# Tuning a nanobody against an iron-molybdenum cofactor biosynthesis domain

The target is a dinitrogenase iron-molybdenum cofactor biosynthesis domain-containing protein from Planctomycetota, and the sequence used may be just one domain of it. The binder is a 113-residue nanobody (VHH).

Target sequence: MKVAIPHWQGRVSPVFDVAGNVMIVEINGGVEQSRQDVVFDVEEPQVRAARLAETGADVLVCGAISWPLEMAVSAAGIEVIPQTCGDVEGVLAAFIDGRLSQGAFLMPGCCGRRRRSRVRRRRGRP

Starting nanobody: DVQLQASGGGSVQAGGSLRLSCVASQNISRFFKMGWYRQVPGSQRERVALIRREVAVYAGSVEGRFTISRDNAKNSIYLQMNNLKPEDSAVYYCRAVLYGDYWGQGTQVTVSS

Predicted complex (target, then binder):
Amino acid sequence: MKVAIPHWQGRVSPVFDVAGNVMIVEINGGVEQSRQDVVFDVEEPQVRAARLAETGADVLVCGAISWPLEMAVSAAGIEVIPQTCGDVEGVLAAFIDGRLSQGAFLMPGCCGRRRRSRVRRRRGRP
Amino acid sequence: DVQLQASGGGSVQAGGSLRLSCVASQNISRFFKMGWYRQVPGSQRERVALIRREVAVYAGSVEGRFTISRDNAKNSIYLQMNNLKPEDSAVYYCRAVLYGDYWGQGTQVTVSS
């Protein structure tokens, strides 16, 4: 399976909509097999989602994501785990361990941002 | 470990129908997604259809002819294939995705003109 992680300077990119680099990690049996860095140079949500789908990504682990882009990525059959921040290697390890799939558990330092967004949760995400 | 058992392949004339089944050894609600892929000898596996919770996605070449579905109670996904064409002939594989890949052994579909 392949997980996509938008990144900048060793950290998960704050906003996927404008992230220029996406790391594609191939995982089998809980072990990283390979990784590839893909350049994204388009911002239109439908085009950006199609580019992500072309990588063969099965899951997107990202920070903030706009609703139009999240809908487009989901419509391409990619699972979105949003509101993630921190060191890319730490986030990847937590994903492999299944700790990200347990709802909104984030790397330390991101929960505050998510809690502020949670207070405004009526923007359409349960 | 997860095991997937694919079945329902066979030979059919063009315009015919087949239904593929894939039974998982675990509760399929655990997976991020499941799907069907196909492979012709000498080519790479290509995605035919996938299902993720409430969303189904199809390859353009099969849209409107194929339908993926799931039955959580039977730990199964299905591929209903209608209006089959000779170019649909391939080995069909089911796939499940979690923190790794799980593949079925494949089932042969042969469509004669």
């Amino acid at each position: 399976m392949k997980v996509a992680i938008p990144h900048w300077q060793g950290r998960v990119s704050p906003v996927f909509d404008v992230a220029g680099n996406v790391m594609i990690v191939e995982i089998n049996g809980g072990v990283e097999q390979s990784r590839q860095d893909v350049v994204f140079d388009v911002e239109e949500p439908q085009v950006r989602a199609a580019r992500l789908a072309e990588t063969g990504a099965d899951v997107l682990v990202c920070g903030a994501i706009s609703w139009p882009l999240e809908m487009a990525v989901s419509a391409a059959g990619i699972e979105v785990i949003p509101q993630t921040c921190g060191d890319v290697e730490g986030v990847l390890a937590a994903f492999i361990d299944g700790r990200l799939s347990q709802g909104a558990f984030l790397m330390p330092g991101c929960c505050g941002r998510r809690r502020r967004s949670r207070v405004r949760r009526r923007r359409g995400r349960p | 470990d997860v095991q997937l058992q694919a079945s329902g392949g066979g030979s059919v004339q063009a315009g015919g129908s087949l239904r593929l089944s894939c039974v998982a050894s675990q509760n399929i609600s655990r997976f991020f997604k499941m799907g069907w892929y196909r492979q012709v000898p000498g080519s790479q596996r290509e995605r035919v259809a996938l299902i993720r919770r409430e969303v189904a996605v199809y390859a353009g070449s099969v849209e409107g002819r194929f339908t993926i579905s799931r039955d959580n109670a039977k730990n199964s996904i299905y591929l209903q294939m209608n209006n089959l064409k000779p170019e649909d002939s391939a080995v069909y594989y089911c796939r499940a995705v979690l923190y790794g890949d799980y593949w079925g052994q494949g089932t042969q579909v042969t469509v004669s003109s």

The site on the target spans strand residues M1, I27, N28, V59, G77, E79 and I81, helical residues M71, S74, A75, A76, F95 and I96, and loop residues G29, G30, D58 and G98. Numbering is sequential along each chain, with no antibody scheme.

Every structure and binding outcome here is computed, and none is measured. Each variant is built on the baseline, meaning the best design so far, and compared with it. The first baseline is the starting nanobody, which has no reliable placement on the target.

## Variant 1: Y99W

As far as binding the target goes, Y99W is predicted to be detrimental. The change enlarges an aromatic side chain in the nanobody's CDR3, trading a phenol for an indole. Neither version docks convincingly, so there are no contacts to explain the loss, and Y99 stays.

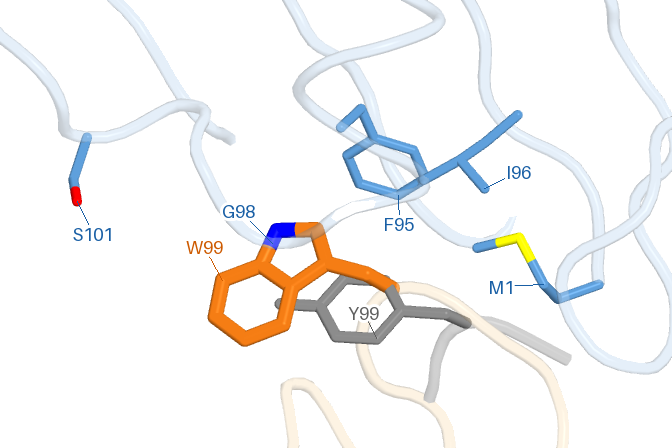
Y99W with target M1, F95, I96 and G98; in the close-ups the old side chain is gray, the new one orange and the target's residues blue. Throughout, dashed lines are the polar contacts of just the one model drawn; the text counts only contacts that most of the models share.

## Variant 2: L50N+Y99L

The computed binding outcome for L50N+Y99L, against the baseline, is a loss. A hydrophobic residue in CDR2 becomes a polar amide, while the CDR3 ring becomes a smaller aliphatic group. With the complex still undefined, we cannot apportion the loss, and neither change is kept.

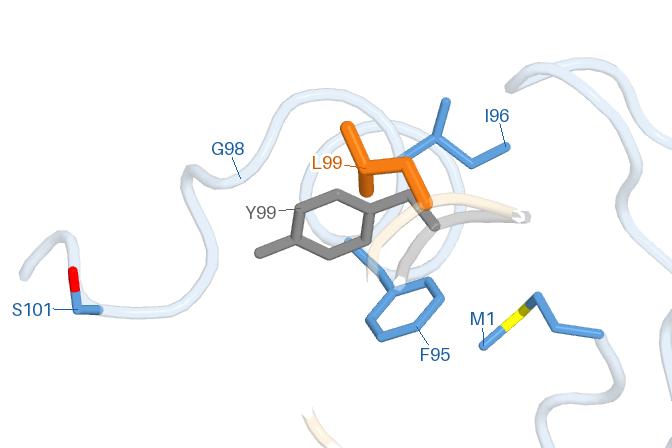
Y99L with target M1, F95, I96 and G98.

## Variant 3: Y99L+D101P

The Y99L+D101P variant is predicted to be a weaker binder than the baseline. Here the leucine comes with a proline that removes a charge and restricts the CDR3 backbone. No dependable pose emerges. Y99L is common to this variant and the previous one, but it is accompanied both times, so its own effect is unknown.

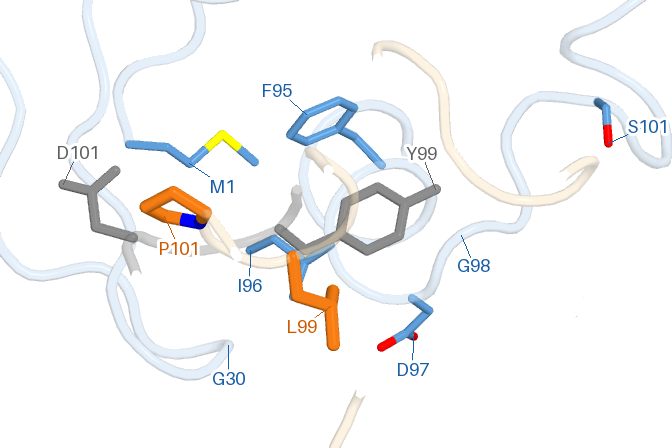
Y99L+D101P with target M1, G30, F95, I96 and G98.

## Variant 4: G100Y

The G100Y variant's affinity is estimated to be lower than the baseline's. A large ring replaces a CDR3 glycine, adding surface and reducing the loop's freedom. The nanobody's position remains uncertain, so contacts offer no explanation, and the change is dropped.

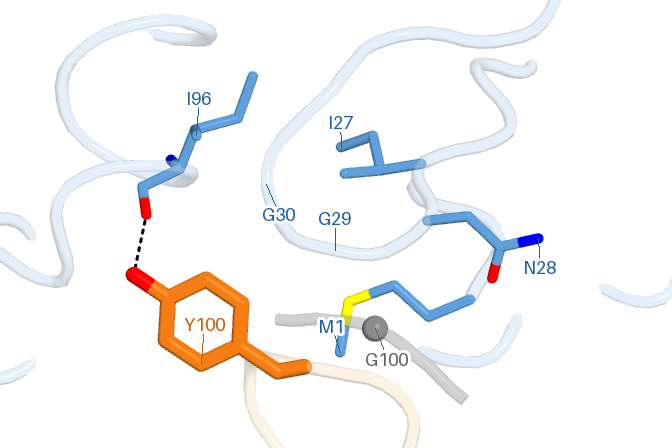
G100Y with target I27, N28, G29 and G30.

## Variant 5: Y99R

When Y99R is introduced into the baseline, predicted binding declines. Arginine puts a long, flexible, positively charged side chain where CDR3 had a ring. Again there is no trustworthy interface to inspect, and the tyrosine remains.

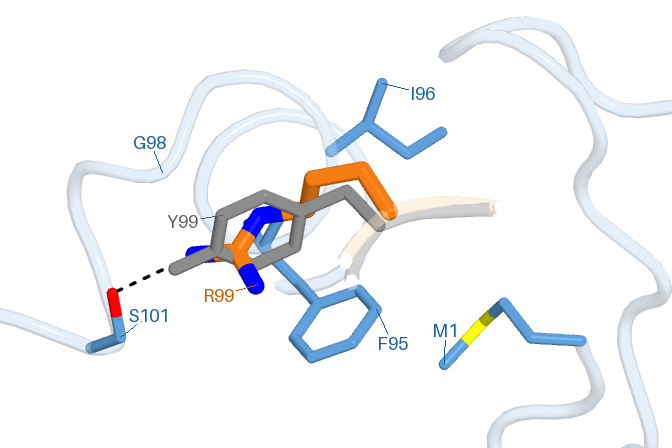
Y99R with target M1, F95, I96 and G98.

## Variant 6: V97R+G100F

For binding the target, V97R+G100F is computed to be detrimental. Both changes add bulk to CDR3, one charged and one hydrophobic. The pair produces no settled pose and their effects cannot be separated. The starting sequence is still the baseline.

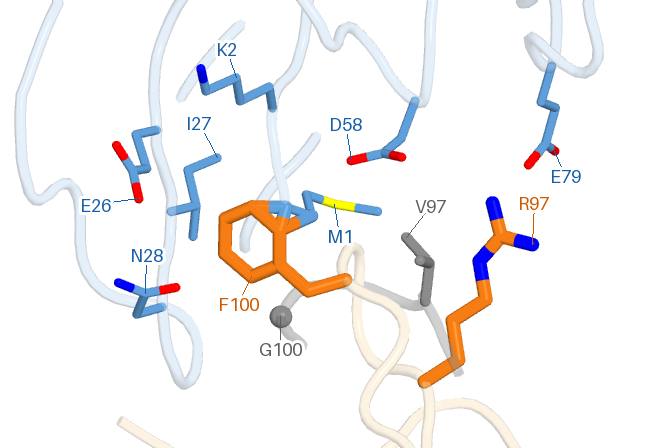
V97R+G100F with target M1, I27, N28, D58 and E79.

## Variant 7: G100D

The predicted outcome for G100D, relative to the baseline, is a large gain. Where the glycine version had no defined interface, the nanobody now docks convincingly. Its D100 lies against target G29 and hydrogen bonds to the backbone of G29 and G30.

Glycines leave the main chain accessible, and a short carboxylate is well suited to accepting hydrogen bonds from backbone amides. My reading is that aspartate gives CDR3 a specific anchor on this target loop, which neither glycine nor an aromatic ring could supply. G100D is carried forward.

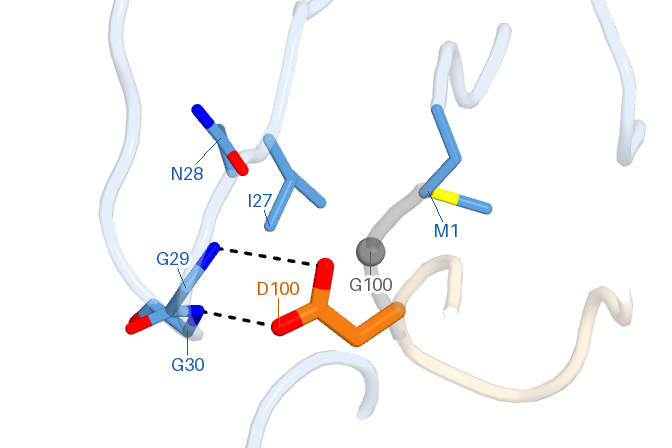
G100D with target N28, G29 and G30.

## Variant 8: D100I

The D100I variant is modelled as a far weaker binder than the baseline. Isoleucine is not much larger than aspartate, but its side chain cannot hydrogen bond. The defined pose disappears, and with it the contacts to target G29 and G30. This suggests the loop needs a polar partner, and D100 stays.

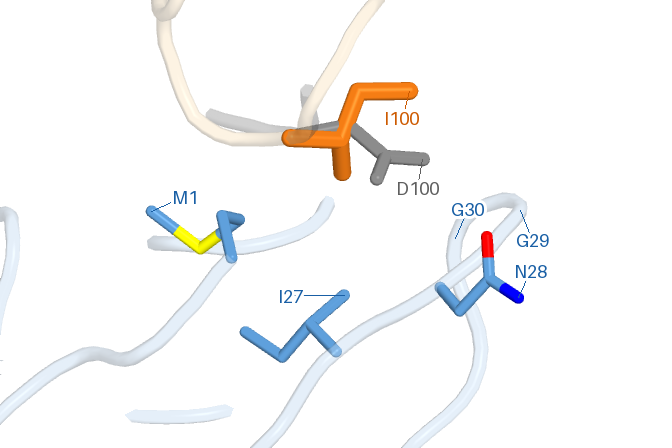
D100I, laid onto the earlier design's pose, with target N28, G29 and G30.

## Variant 9: R52N+E54R

With R52N+E54R, affinity is estimated to be higher than the baseline's. In CDR2, R52 had rested on target S74 and formed a salt bridge with E79, whereas N52 only grazes E79. E54 had no consistent partner, and R54 now forms a salt bridge with target E70. Over in CDR3, D100 adds packing on target N28, although D101 comes close to the like-charged target D58.

In effect, the positive charge moves along CDR2 and an acid is removed, which plausibly suits this acidic part of the target. Neither change is tested alone, so the credit belongs to the pair. Both enter the baseline.

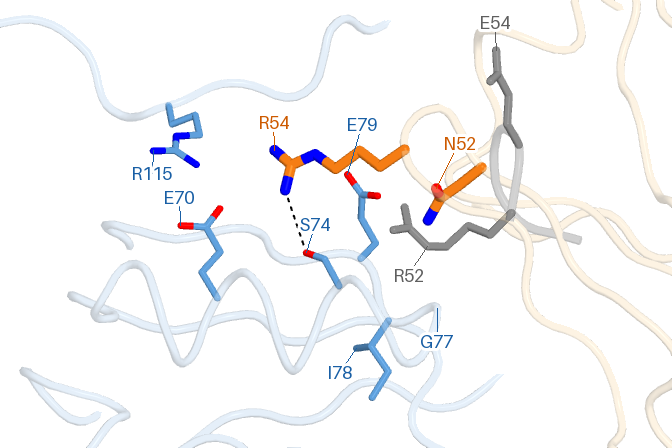
R52N+E54R with target E70, S74 and E79.

## Variant 10: K33N

When K33N goes into the baseline, predicted binding improves. The CDR1 lysine had packed against target D58, formed a salt bridge with it and hydrogen bonded to the backbone of G77. The asparagine merely brushes G77. Elsewhere, the nanobody's V97 loses its packing on target M1 and D58, and Y99 loses its packing on I96.

These lost contacts do not explain a gain. Perhaps a long, charged side chain is costly to accommodate here, but that is conjecture. K33N is kept.

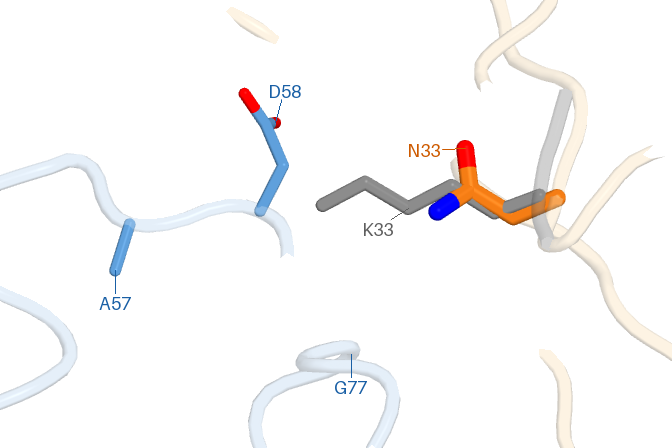
K33N with target A57, D58 and G77.

## Variant 11: Y99N

In terms of binding, Y99N is expected to be detrimental. The nanobody's Y99 sits against target F95 and G98. Asparagine still reaches both and adds a hydrogen bond to the backbone of I96. Presumably a small amide covers this surface less well than a tyrosine ring, and the new bond does not make up the difference. Y99 is retained.

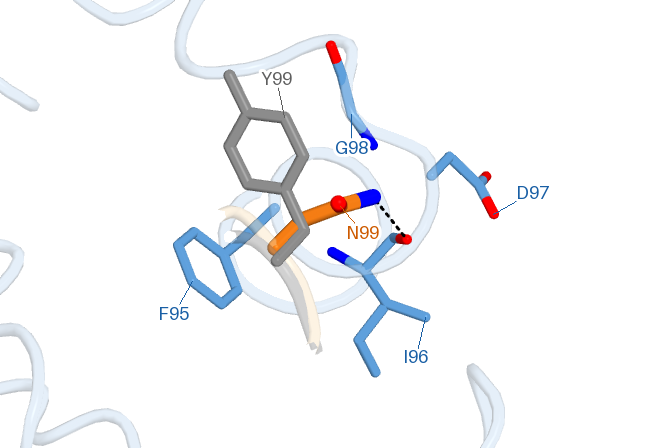
Y99N with target F95, I96 and G98.

## Variant 12: D101Q

The computed outcome for D101Q, compared with the baseline, is a wash. In CDR3, aspartate and glutamine both pack on target M1 and hydrogen bond to its backbone. The nanobody's V97 regains packing on target M1 and D58, to no evident benefit. The negative charge at 101 thus seems dispensable, at least when a polar residue preserves the contact. The baseline keeps D101.

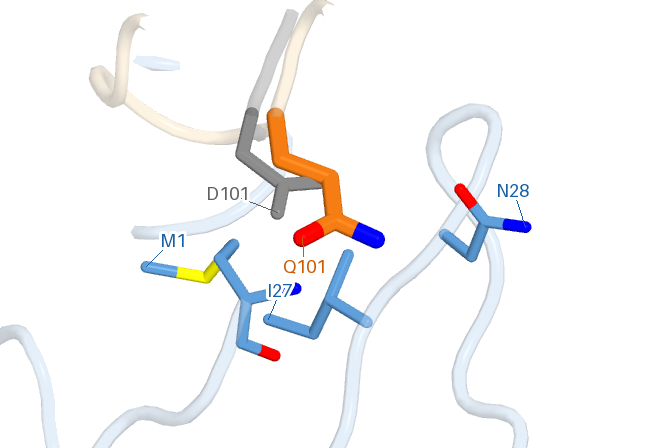
D101Q with target M1, I27 and N28.

## Variant 13: N33L+D100F

The N33L+D100F variant is predicted to bind far more weakly than the baseline. Two polar residues become hydrophobic, and the nanobody no longer has a dependable placement. N33 had only a glancing contact with target G77, while D100 packed on N28 and G29 and bonded to the G29 and G30 backbone. Given D100I, I suspect the phenylalanine, though the leucine may contribute. Both are discarded.

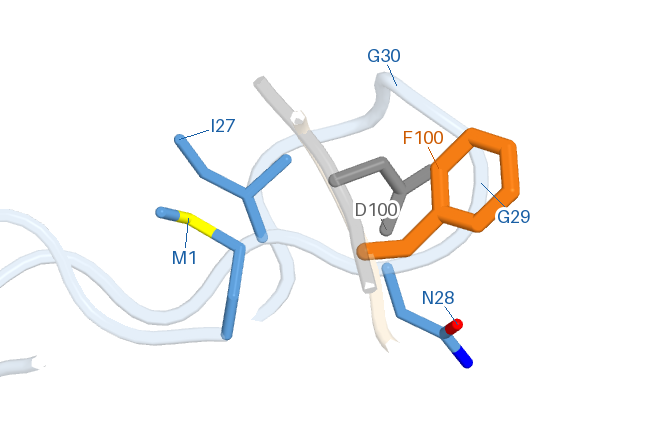
D100F with target N28, G29 and G30.

## Variant 14: L98A+D100P

Affinity for L98A+D100P is estimated to be far below the baseline's. In CDR3, L98 had made only light contact with target M1, V59 and F95, whereas D100 held the glycine loop. The variant has no well-defined pose. Proline lacks a polar side chain and constrains the backbone, so it is the likelier cause, but L98 could also help shape CDR3. Neither change is kept.

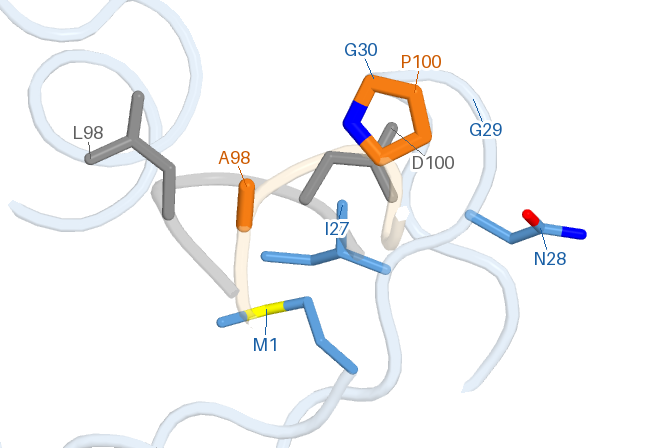
L98A+D100P, laid onto the earlier design's pose, with target M1, N28, G29 and G30.

## Variant 15: Y99W+D100E

When Y99W+D100E is introduced, predicted binding declines sharply. Tryptophan keeps the tyrosine's contacts with target F95 and G98 and extends to target I81, L100 and S101. Glutamate keeps the backbone hydrogen bond to target G30, but loses the one to G29 and the packing on N28 and G29.

The charge is conserved, so the extra methylene may spoil the fit to the loop. However, Y99W also lowered predicted binding on its own in the starting sequence, and may share the blame despite its wider footprint. The baseline is unchanged.

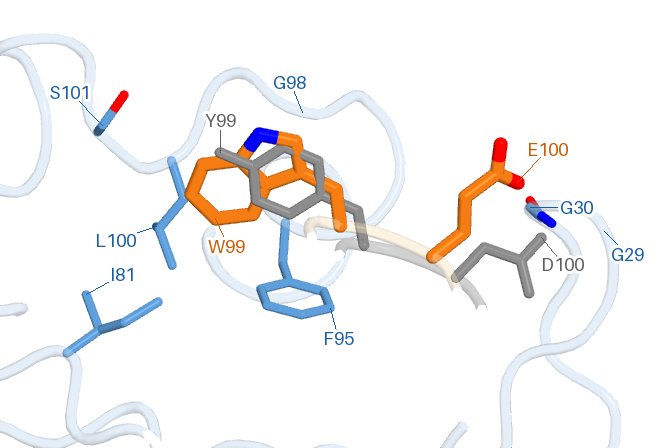
Y99W+D100E with target G29, G30, I81, F95 and G98.

## Variant 16: F32Y+D100T

As far as binding goes, F32Y+D100T is predicted to be detrimental. In CDR1, tyrosine preserves the phenylalanine's packing on target V59, E79 and I81 and also reaches F95. Threonine maintains the backbone hydrogen bonds to target G29 and G30 but gives up the packing on N28 and G29. The nanobody's R95 gains contact with target M1, and Y99 with I96.

The loss is milder than in the other variants that replace D100, which fits a short, polar side chain doing part of aspartate's job. The two effects cannot be separated, and both changes are dropped.

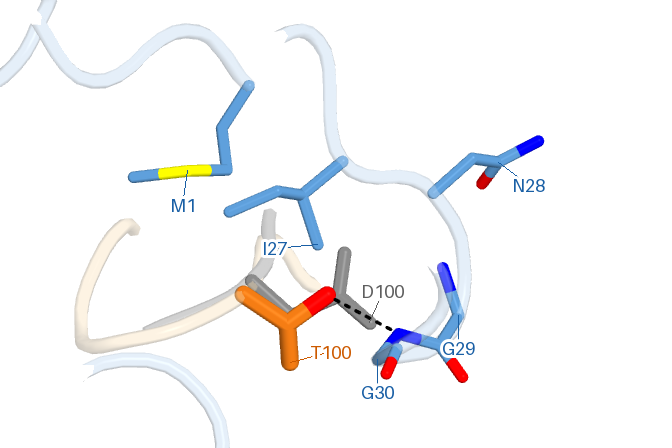
D100T with target N28, G29 and G30.

## Variant 17: D100A

The modelled outcome for D100A, set against the baseline, is a large loss. Aspartate's hydrogen bonds and packing along target N28 to G30 vanish, and alanine just skims M1. Since this single change adds no bulk, crowding is an unlikely explanation. It is good evidence that the carboxylate itself matters, and D100 stays.

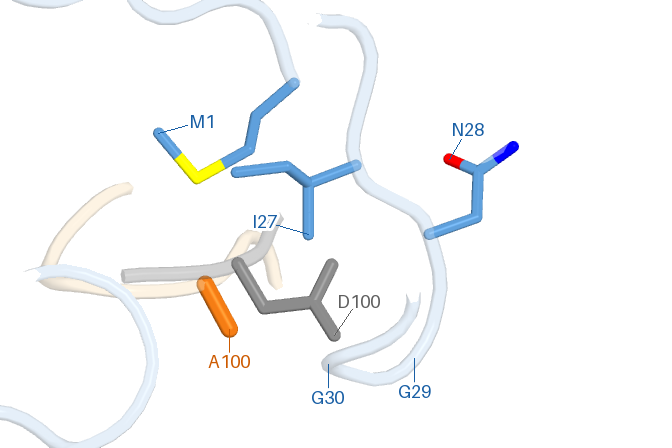
D100A with target M1, N28, G29 and G30.

## Variant 18: V97F

The V97F variant is computed to be a much weaker binder than the baseline. This CDR3 valine sits at the edge of contact with target M1 and D58, and with phenylalanine the pose becomes unreliable. The ring may be too large for the space, or may reshape the loop that carries D100, but there is no dependable structure to decide between these. V97 is retained.

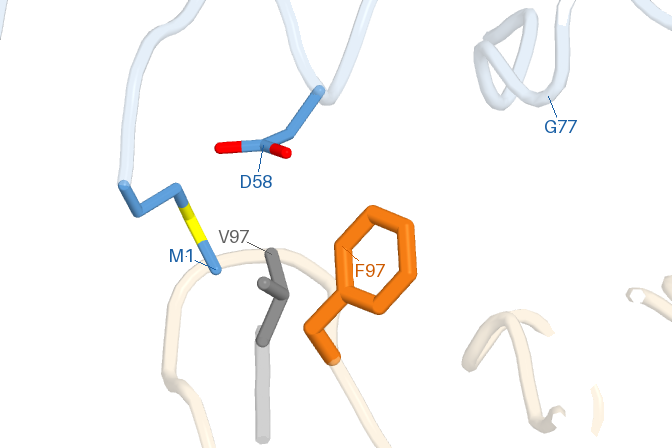
V97F with target M1, D58 and G77.

## The resulting design

The best design overall is the baseline established in variant 10, K33N+R52N+E54R+G100D. It is predicted to bind far better than the starting nanobody, with a confidently modelled interface.

Final nanobody: DVQLQASGGGSVQAGGSLRLSCVASQNISRFFNMGWYRQVPGSQRERVALINRRVAVYAGSVEGRFTISRDNAKNSIYLQMNNLKPEDSAVYYCRAVLYDDYWGQGTQVTVSS

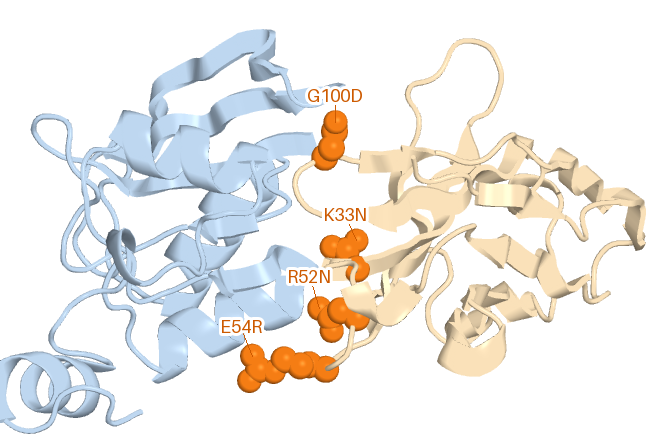
The whole final complex, with the target pale blue, the binder pale orange and the side chains that differ from the start as orange spheres.

## What this target wants from a binder

Above all, the predictions favor aspartate at nanobody position 100, lying against target N28 and G29 and hydrogen bonding to the backbone of G29 and G30. On either side, they favor tyrosine at 99 against target F95 and G98, and a polar residue at 101 against M1, where aspartate and glutamine serve about equally.

In the rest of the modelled interface, the nanobody's F32 covers target V59, E79 and I81, L50 rests on G77, R95 forms a salt bridge with D58, and framework R47 hydrogen bonds to the backbone of A76. None of these four is changed alone, so their individual importance is untested. The predictions also prefer asparagine to lysine at 33, and the N52+R54 pair in CDR2, although the salt bridge from R54 to target E70 is not among the final model's main contacts.

The computed results argue against hydrophobic residues or glycine at 100, a bulky ring at 97, and the tested replacements for Y99. They also caution against judging a change by the contacts it adds: K33N gives up a salt bridge and improves predicted binding, while Y99N gains a hydrogen bond and weakens it.